Q: Which two sequences are being discussed?

A: The target is CcmA, a cell shape determination protein from an Acidobacteriota bacterium, perhaps only one domain of it. The binder is a nanobody. Residues are numbered sequentially along each chain as shown.

Target, CcmA: MLRQASDNTVVPAQFAAGVASDTDLPQTENVTSLGQTITIKGDLHAGENVIVNGRIEGTVDLPNHGVAVGANGKVDGGIVAKAVTILGSVTGVVTAEERIELRSTSHVEGRLVSTRVAMHDGAHFRGPIDTSRTDTDSRVGPHPARRNDPNSA
Starting nanobody: QVQLQESGGGLVQAGGSLRLSCAASGRTFSLQAIGWFRQAPGKEREFVTAIILVFGSTNYADSVKGRFTISRDNAKNTAYLQMNSLKPEDTAVYYCAGQTELQDLRGGNYDYWGQGTQVTVSS

A model of the two together, with the target as the first chain:
């Protein structure tokens, strides 16, 4: 959930009114880090950003937040998040509302579903990519892009 | 495996501003956080601020909130510390530090450290 300022009210406290801002607002976000020695067998649900450095056998479900799979992290199952950044290994279906980013050390096998997919130089991916998904009812077939997406170094 | 290099320190009058840079090289993809620490003569090193690189999430020591801003440019592998409204008590050697696996950001358990850059604030 992004914070918004409510500028047009004389509320007891001045808040960001439902608009994401990285300027003057206090930005101490909770981030949970799952260490390398942790293995989860089952589903992870969270209302905060998560970094996975350990192993998850199951589904990671952060529909309003981001997940990063660290370089030593492994997810076998699936990921549903607002945004997904992968440096480690993922097998399964990765669904992100906003974007999926495969970094240079990533190894991903399965389906990627997002309006935006970026692959960095060195990323390893095998499987279909569906970039037609929206929050609305969109039924589109195979993906338009396959490889050599823009690199940023 | 990762090298960190600070720059941008110097002498500035109270109330002035400086921008420090922390350039990372080597296996930079392994970094999960960059922190800034400082040490004044005769004092223990203290936490200033940190950023979690993938999310951009920040954490600030109370003494610098509202005056200092940490940011990063992932494409340049560089973190920045913008220091405004500087006070003589901000005088210290400032160190950039990196964590490869996210831990307590405020603690000194960082895997990589720069050499430090001197900031001197005169009254």
């Amino acid at each position: 959930m992004l914070r918004q300022a409510s500028d047009n009210t004389v509320v007891p406290a001045q808040f960001a009114a439902g608009v994401a801002s990285d300027t003057d607002l206090p930005q101490t976000e909770n981030v949970t880090s799952l260490g390398q020695t942790i293995t989860i067998k089952g589903d992870l649900h969270a209302g905060e950003n998560v970094i996975v450095n350990g192993r998850i056998e199951g589904t990671v479900d952060l529909p309003n937040h981001g997940v990063a799979v660290g370089a030593n992290g492994k997810v076998d199952g699936g990921i549903v998040a607002k945004a997904v950044t992968i440096l480690g290994s993922v097998t399964g279906v990765v669904t992100a509302e906003e974007r999926i980013e495969l970094r240079s050390t990533s190894h991903v096998e399965g389906r990627l579903v997002s309006t935006r997919v970026a692959m960095h130089d060195g990323a390893h991916f095998r499987g279909p990519i569906d970039t037609s998904r929206t929050d609305t009812d969109s039924r589109v077939g195979p993906h338009p892009a396959r490889r050599n997406d823009p690199n940023s170094a | 495996q990762v090298q960190l290099q600070e720059s941008g320190g110097g002498l500035v009058q109270a109330g002035g501003s400086l921008r420090l840079s922390c350039a990372a090289s080597g296996r930079t993809f392994s970094l999960q956080a960059i922190g800034w620490f400082r040490q004044a003569p005769g004092k223990e090193r203290e936490f200033v601020t940190a950023i979690i690189l993938v999310f951009g999430s920040t954490n600030y020591a109370d003494s610098v909130k509202g005056r200092f801003t940490i940011s990063r440019d992932n494409a340049k592998n560089t973190a920045y510390l913008q220091m405004n409204s500087l006070k003589p008590e901000d005088t210290a050697v400032y160190y950039c530090a990196g964590q490869t696996e996210l831990q307590d950001l405020r603690g000194g358990n960082y895997d990589y450290w720069g050499q430090g850059t001197q900031v001197t604030v005169s009254s």

Q: Where does the nanobody sit, and how is that known?

A: Both the structures and the binding effects discussed here are computed predictions; none of them is a measurement. In the starting model, the nanobody covers a patch of target strands with neighbouring loops. Phe55 in CDR2 lies at the centre, against target Val31, Asn49, Val50, Ile51, Gly66 and Val67. Nearby, Ile52 touches target Val31, and Val54 touches target Ala68 and Thr85. CDR3 adds Leu102, against target Ser33 and Ile51, and Glu101, which hydrogen-bonds to target Gln36. Polar contacts ring the patch: Gln32 with target Asn53, Ser57 with target Glu29, and Thr58 with the backbone of target Gln27. Phe29 in CDR1 rests on target Thr105.

Q: Start with F29I + F55L + T58A, which trims two aromatic residues and removes a hydroxyl. What happens?

A: This variant is predicted to weaken binding greatly, so the starting design remains the current lead. No reliable placement is modelled, so the new contacts can't be read. At stake are Phe55's broad contact with the strands, Phe29's contact with target Thr105 and Thr58's hydrogen bond. Losing the aromatic ring at 55 may matter, but the three mutations can't be separated.

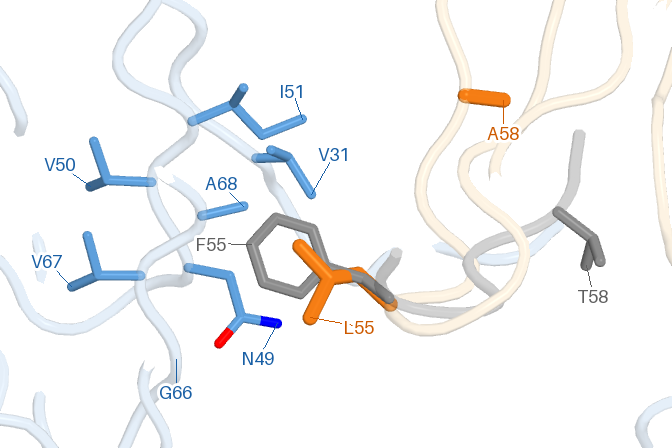
Close-up of F55L and T58A, with the old side chains in gray, the new ones in orange and target residues including Val31, Val50, Ile51 and Val67 in blue. Dashes in these pictures mark polar contacts in a single prediction; only those that persist from model to model count as bonds in the text.

Q: What about Q32K + I52Y + F55A, which puts a charge in CDR1, a larger ring at 52 and a very small side chain at 55?

A: Binding is again predicted to weaken greatly, and the current lead is unchanged. The model gives no dependable pose. Alanine is far too small to cover the surface Phe55 covers, which is a plausible cause, though Lys32 and Tyr52 changed at the same time.

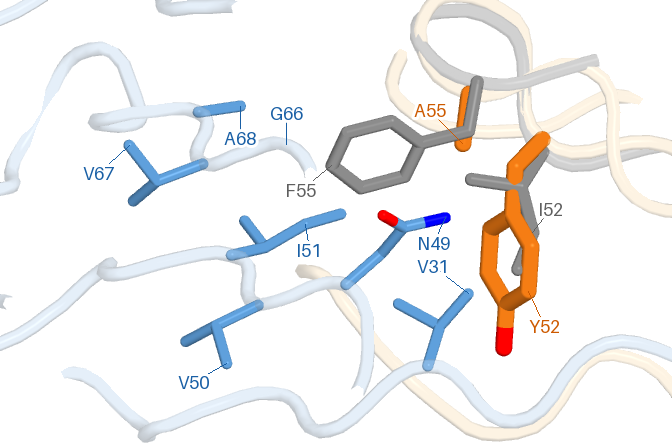
Close-up of F55A and I52Y, laid onto the earlier design's pose, near target Val31, Asn49, Val50, Ile51, Gly66, Val67 and Ala68.

Q: Next is Q32E + E101T + Q103R. Does moving an acid from CDR3 to CDR1 help?

A: No, this variant is predicted to weaken binding, though less severely than the previous two, and the starting design stays in the lead. Glu32 keeps the hydrogen bond to target Asn53, gains one to target Ser33 and touches target Ile51. Thr101, however, loses Glu101's hydrogen bonds to target Gln36 and its contact with target Asn53, keeping only a slight touch on target Ser33. Residue 103 has no steady contact either way. The likely cost is threonine's shorter, uncharged side chain, but the whole pose also shifts.

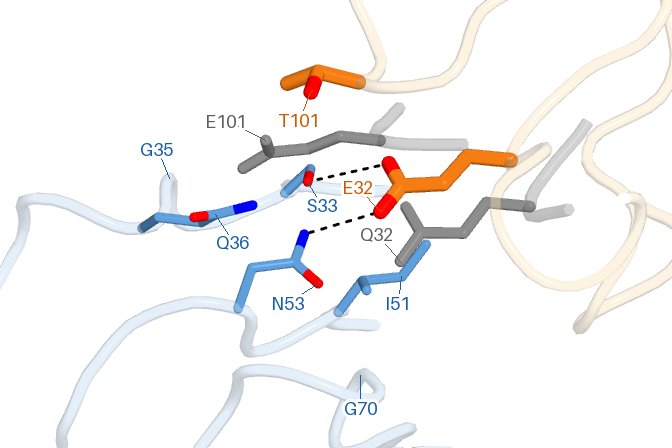
Close-up of Q32E and E101T beside target Ser33, Gln36, Ile51 and Asn53.

Q: And F29S + F55E + E101P?

A: A large predicted loss of binding follows, so the current lead holds. No trustworthy pose emerges. Glu55 would put a negative charge where Phe55 meets a largely nonpolar surface, a likely mismatch. Pro101 also lacks the side-chain groups Glu101 uses at target Gln36, so the blame can't be assigned to one mutation.

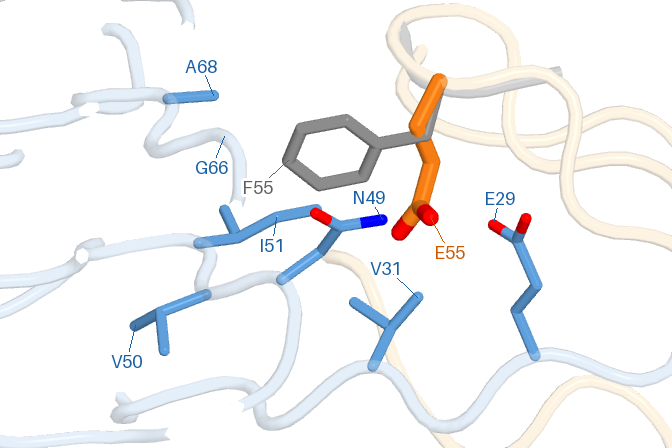
Close-up of F55E, laid onto the earlier design's pose, near target Glu29, Val31, Val50, Ile51 and Ala68.

Q: Consider Q32D + T58M + E101M, which leaves Phe55 alone.

A: It too is predicted to weaken binding greatly, and the lead does not change. The placement is unreliable even with Phe55 intact. Methionine at 58 and 101 can't replace the side-chain hydrogen bonds to target Gln27 and Gln36, and Asp32 is shorter than Gln32. Lost polar pairing is a reasonable inference, with no single culprit.

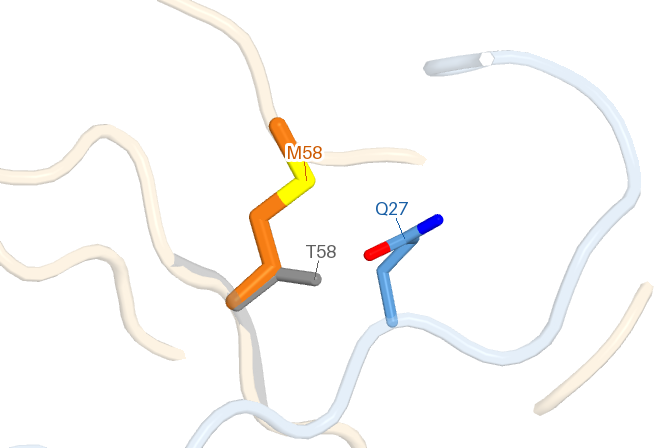
Close-up of T58M, laid onto the earlier design's pose, near target Gln27.

Q: F29E + L102P changes an aromatic residue in CDR1 and a greasy one in CDR3. How does it fare?

A: This variant is predicted to strengthen binding and becomes the current lead. Glu29 makes only light contact with target Leu87 and Thr105. Pro102 gives up Leu102's side-chain contacts with target Ser33 and Ile51, but its backbone hydrogen-bonds to target Ser33. The pose shifts, and these contacts alone don't clearly explain the gain or show which mutation brings it.

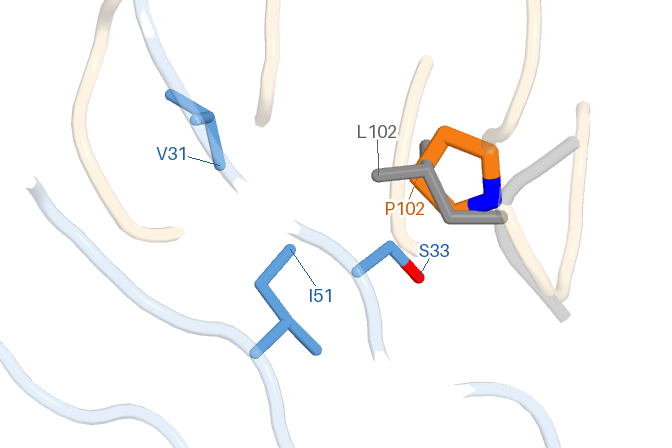
Close-up of L102P beside target Val31, Ser33 and Ile51.

Q: From that lead, what does G56V + S57K + T58I do in CDR2?

A: It is predicted to weaken binding by a large margin, so the lead with Glu29 and Pro102 stays. Lys57 loses Ser57's contact with target Glu29 and only grazes target Asn49. Ile58 trades light touches on target Thr28 and Glu29 for one on target Thr23, while residue 56 contacts nothing steadily. Val54 and Pro102 gain target Ile51, but Val54 loses target Thr85. Bulkier side chains at all three positions may disturb the fit, as the shifted pose suggests.

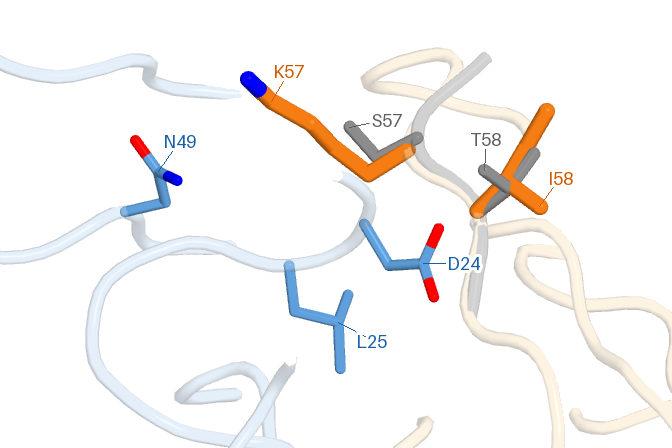
Close-up of S57K and T58I, with the old binder laid onto the new pose, near target Asp24, Leu25 and Asn49.

Q: F55Y + S57A keeps a ring at 55 and adds only a hydroxyl there. Is that tolerated?

A: Apparently not: binding is predicted to weaken greatly, and the current lead survives. The variant has no dependable pose. Tyrosine's extra polar group may suit the nonpolar surface under Phe55 poorly, but Ala57 also removes a hydroxyl near target Glu29, so the cause stays open.

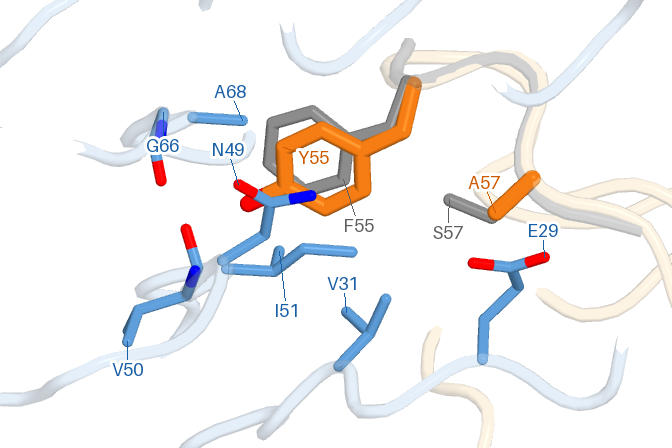
Close-up of F55Y and S57A, laid onto the earlier design's pose, near target Glu29, Val31, Val50, Ile51 and Ala68.

Q: What does E29T + G56R + S57A do?

A: This one is predicted to weaken binding, and it does not displace the lead. Thr29 loses the light touches on target Leu87 and Thr105. Arg56 comes close to target Arg99, and repulsion between the two positive charges is a plausible penalty. Ala57 touches target Glu29 and Asn49 only lightly. In the shifted pose, Gln32 and Pro102 gain target Ile51, while Val54 loses target Thr85 and Phe55 loses target Val31.

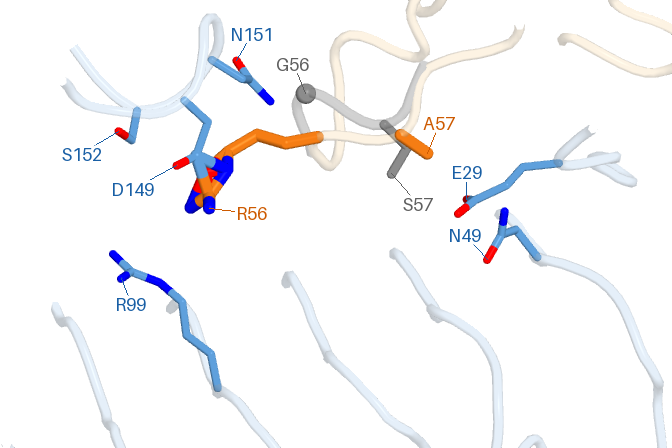
Close-up of G56R and S57A, with the old binder laid onto the new pose, near target Glu29, Asn49 and Arg99.

Q: Now E29Y + Q32D + I52L, with two changes in CDR1 and a subtle one in CDR2?

A: Predicted binding falls sharply, and the lead is kept. No reliable pose is modelled. Asp32 is shorter than Gln32, which may cost the hydrogen bond to target Asn53, but Tyr29 and Leu52 are equally open to suspicion.

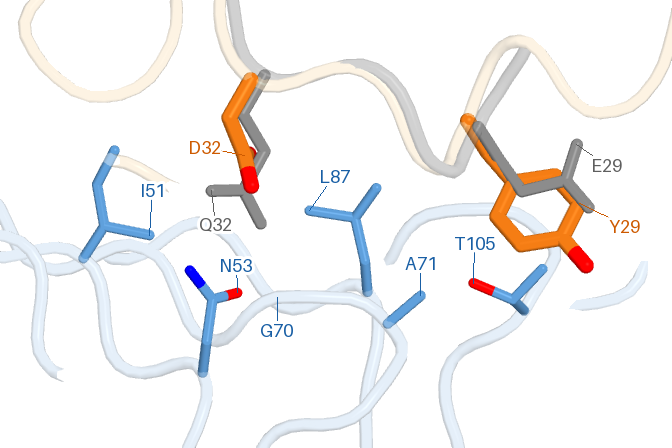
Close-up of Q32D and E29Y, laid onto the earlier design's pose, near target Ile51, Asn53, Leu87 and Thr105.

Q: S57N + N59Y + P102K places larger side chains in CDR2 and a positive charge in CDR3. What is the result?

A: The combination is predicted to strengthen binding and takes over as the current lead. Asn57 now touches target Val31 instead of target Glu29. Tyr59 lies against target Glu29 and hydrogen-bonds to its backbone, where Asn59 only brushed target Gln27 and Thr28. Lys102 keeps the backbone hydrogen bond to target Ser33; its side chain adds one to the backbone of target Val31 and contacts target Val31, Ser33 and Ile51. Longer side chains with polar ends plausibly help, but the pose is different and the gain is shared.

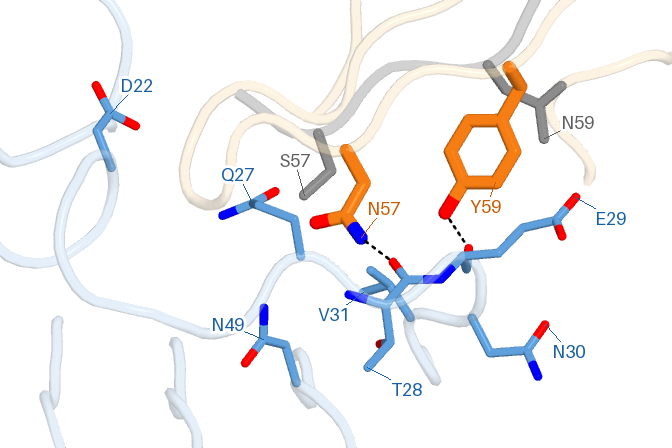
Close-up of S57N and N59Y beside target Gln27, Thr28, Glu29, Val31 and Asn49.

Q: With Lys102 in place, what about T28I + F55N + K102N?

A: It is predicted to weaken binding greatly, leaving the lead with Lys102 ahead. The pose can't be trusted. Asn55 is smaller and more polar than Phe55, a likely poor match for the strands, while Asn102 is shorter than Lys102 and uncharged. Residue 28 had no steady contact to lose.

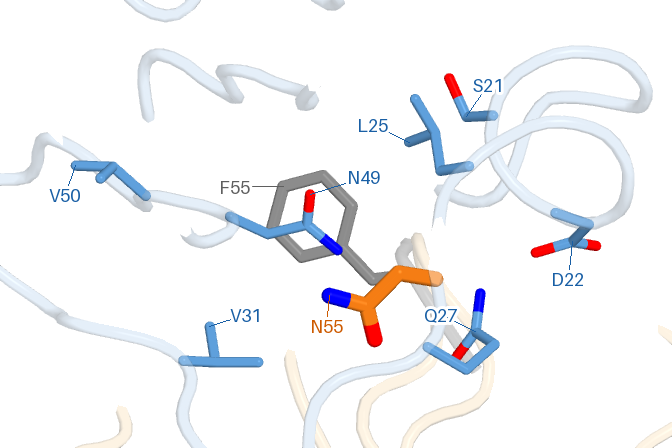
Close-up of F55N, laid onto the earlier design's pose, near target Leu25, Gln27, Val31, Asn49 and Val50.

Q: Q32W + G56K + E101S brings in a large ring, a positive charge and a small hydroxyl. Does it help?

A: Binding is predicted to drop heavily, and the lead remains as it was. There is no dependable placement. Before the change, Glu101 hydrogen-bonds to target Gln36 and Asn72 and touches target Asn53; serine is probably too short to replace all that. Trp32 and Lys56 may contribute as well.

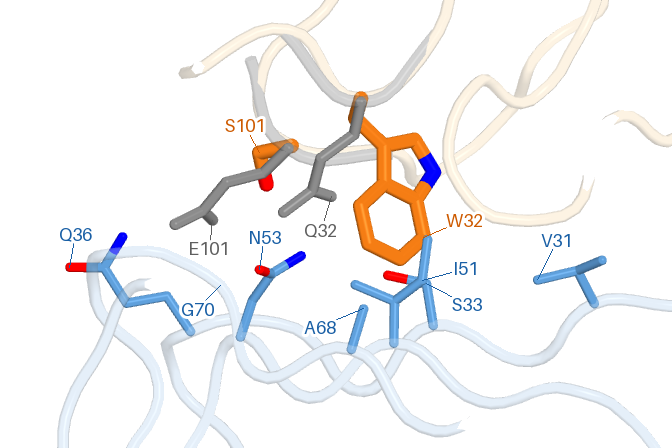
Close-up of Q32W and E101S, laid onto the earlier design's pose, near target Ser33, Gln36, Ile51 and Asn53.

Q: R27L + T28Y + I52V changes two CDR1 residues at the edge and trims one in CDR2. What is predicted?

A: This variant is predicted to strengthen binding, and it becomes the current lead. Val52, though smaller, still touches target Val31. Leu27 and Tyr28 make no steady target contact. The visible gains lie elsewhere in the shifted pose: Gln32 reaches target Ile51, and Asn57 hydrogen-bonds to the backbone of target Glu29. The contacts don't show which mutation is responsible.

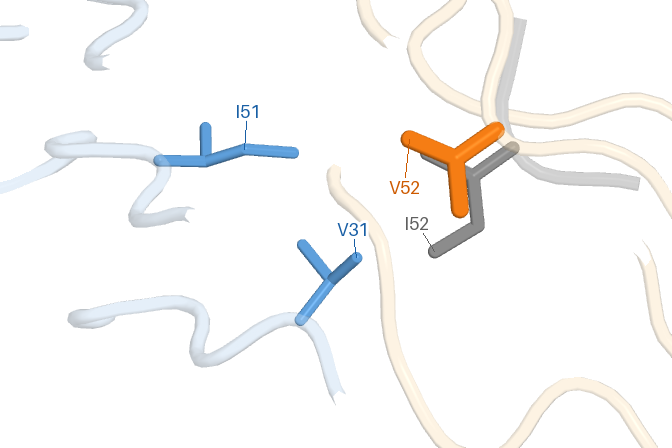
Close-up of I52V beside target Val31 and Ile51.

Q: T58V + E101R + K102E reverses two charges in CDR3. Does the site accept that?

A: No, a large weakening of binding is predicted, and the lead is unchanged. Arg101 loses the hydrogen bond to target Gln36 and the contact with target Asn53. Glu102 hydrogen-bonds to target Ser33 through both side chain and backbone, but loses the side-chain bond to the backbone of target Val31. Residue 58 only grazes target Thr28 either way. The reversed charges probably suit these neighbours less well.

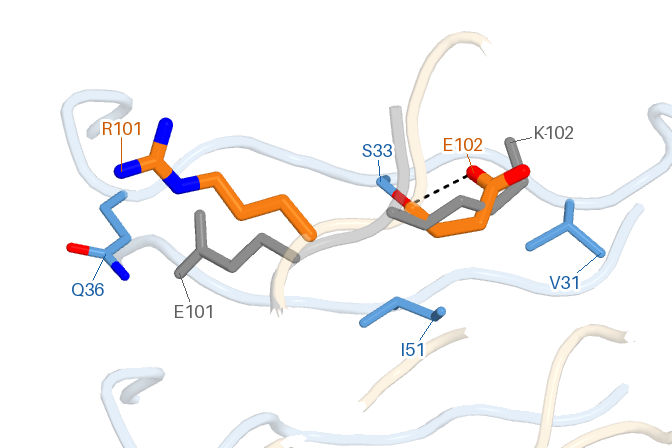
Close-up of K102E and E101R, with the old binder laid onto the new pose, near target Val31, Ser33, Gln36 and Ile51.

Q: F55S + E101T + K102S shortens three contact residues at once. What follows?

A: Binding is predicted to weaken greatly, so the lead stands. No reliable pose is found. Three smaller side chains probably can't cover the same surface or reach the same partners, but their separate costs are unknown.

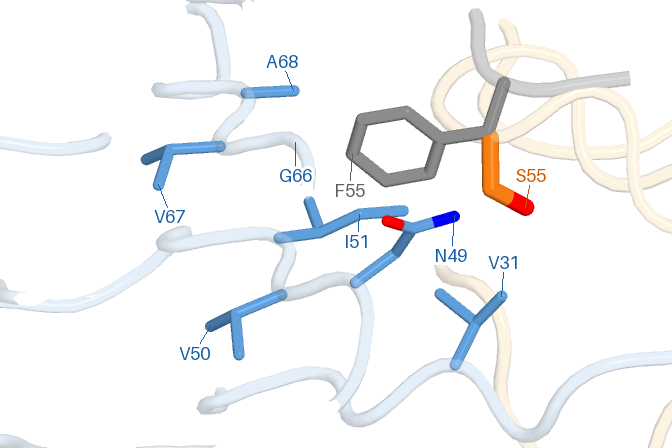
Close-up of F55S, laid onto the earlier design's pose, near target Val31, Asn49, Val50, Ile51, Gly66, Val67 and Ala68.

Q: E29D + K102L keeps the acid in CDR1 but removes the charge in CDR3. How does it compare?

A: It is predicted to weaken binding, so the lead is retained. In the lead, Glu29 contacts target Leu87 and Arg103 and hydrogen-bonds to target Ser104; the shorter Asp29 keeps only a salt bridge with target Arg103. Leu102 still touches target Val31, Ser33 and Ile51, and its backbone still bonds to target Ser33, but the side-chain hydrogen bond to the backbone of target Val31 is gone. Tyr59 also loses its bond to target Glu29. Asp29's shorter reach and leucine's lack of a polar end are plausible joint causes.

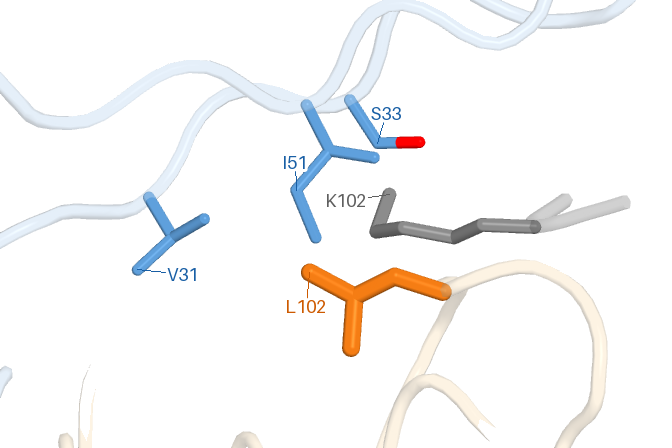
Close-up of K102L beside target Val31, Ser33 and Ile51.

Q: Which design comes out best overall?

A: It is the lead set by R27L + T28Y + I52V, which also carries F29E, S57N, N59Y and Lys102 in place of the original Leu102. Its binding is predicted to be far stronger than the starting design's, with a confidently modelled interface. Whether it really binds is unknown.

Best predicted nanobody: QVQLQESGGGLVQAGGSLRLSCAASGLYESLQAIGWFRQAPGKEREFVTAIVLVFGNTYYADSVKGRFTISRDNAKNTAYLQMNSLKPEDTAVYYCAGQTEKQDLRGGNYDYWGQGTQVTVSS

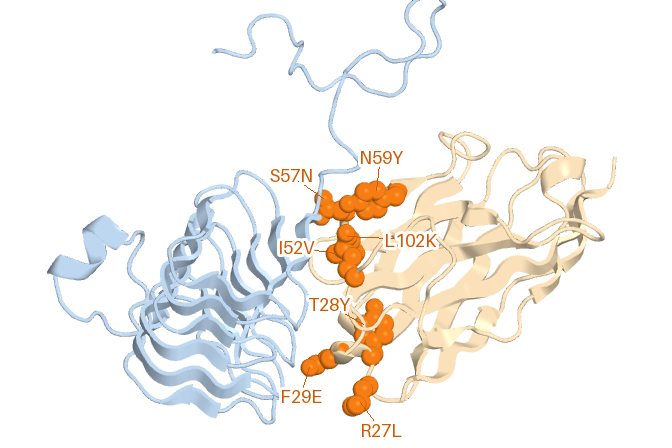
The whole final complex, with the target in pale blue, the binder in pale orange and the side chains that differ from the start as orange spheres.

Q: What, then, does this target want from a binder?

A: The predictions favor a large, nonpolar aromatic side chain at the centre. Phe55 covers target Val31, Asn49, Val50, Ile51, Gly66, Val67 and Ala68, and every variant replacing it, with leucine, alanine, glutamate, tyrosine, asparagine or serine, is predicted to be much weaker. Other mutations always came along, so the evidence is consistent but not isolated. Small nonpolar residues suit its flanks: Val52 against target Val31, and Val54 against target Ala68 and Thr85.

Around that centre, the predictions favor polar side chains with enough reach. Gln32 pairs with target Asn53, and Glu101 with target Gln36; every variant changing either one falls behind, again in combinations. At 102, lysine combines nonpolar contact with a hydrogen bond to the backbone of target Val31, and the variants replacing it with asparagine, glutamate, serine or leucine all lose ground. Asn57 and Tyr59 serve the edge near target Glu29, while Glu29 of the binder suits target Arg103 and Ser104.

What to avoid, with the same caution, is a small or polar residue at 55, a shortened or charge-reversed side chain at 101, and added bulk or positive charge at 56, where every replacement of glycine sits in a weaker variant. Changes at 58 also never appear in an improved design, although Thr58 makes little contact in the later leads. The benefit of Leu27 and Tyr28 remains unexplained, since neither holds a steady contact with the target.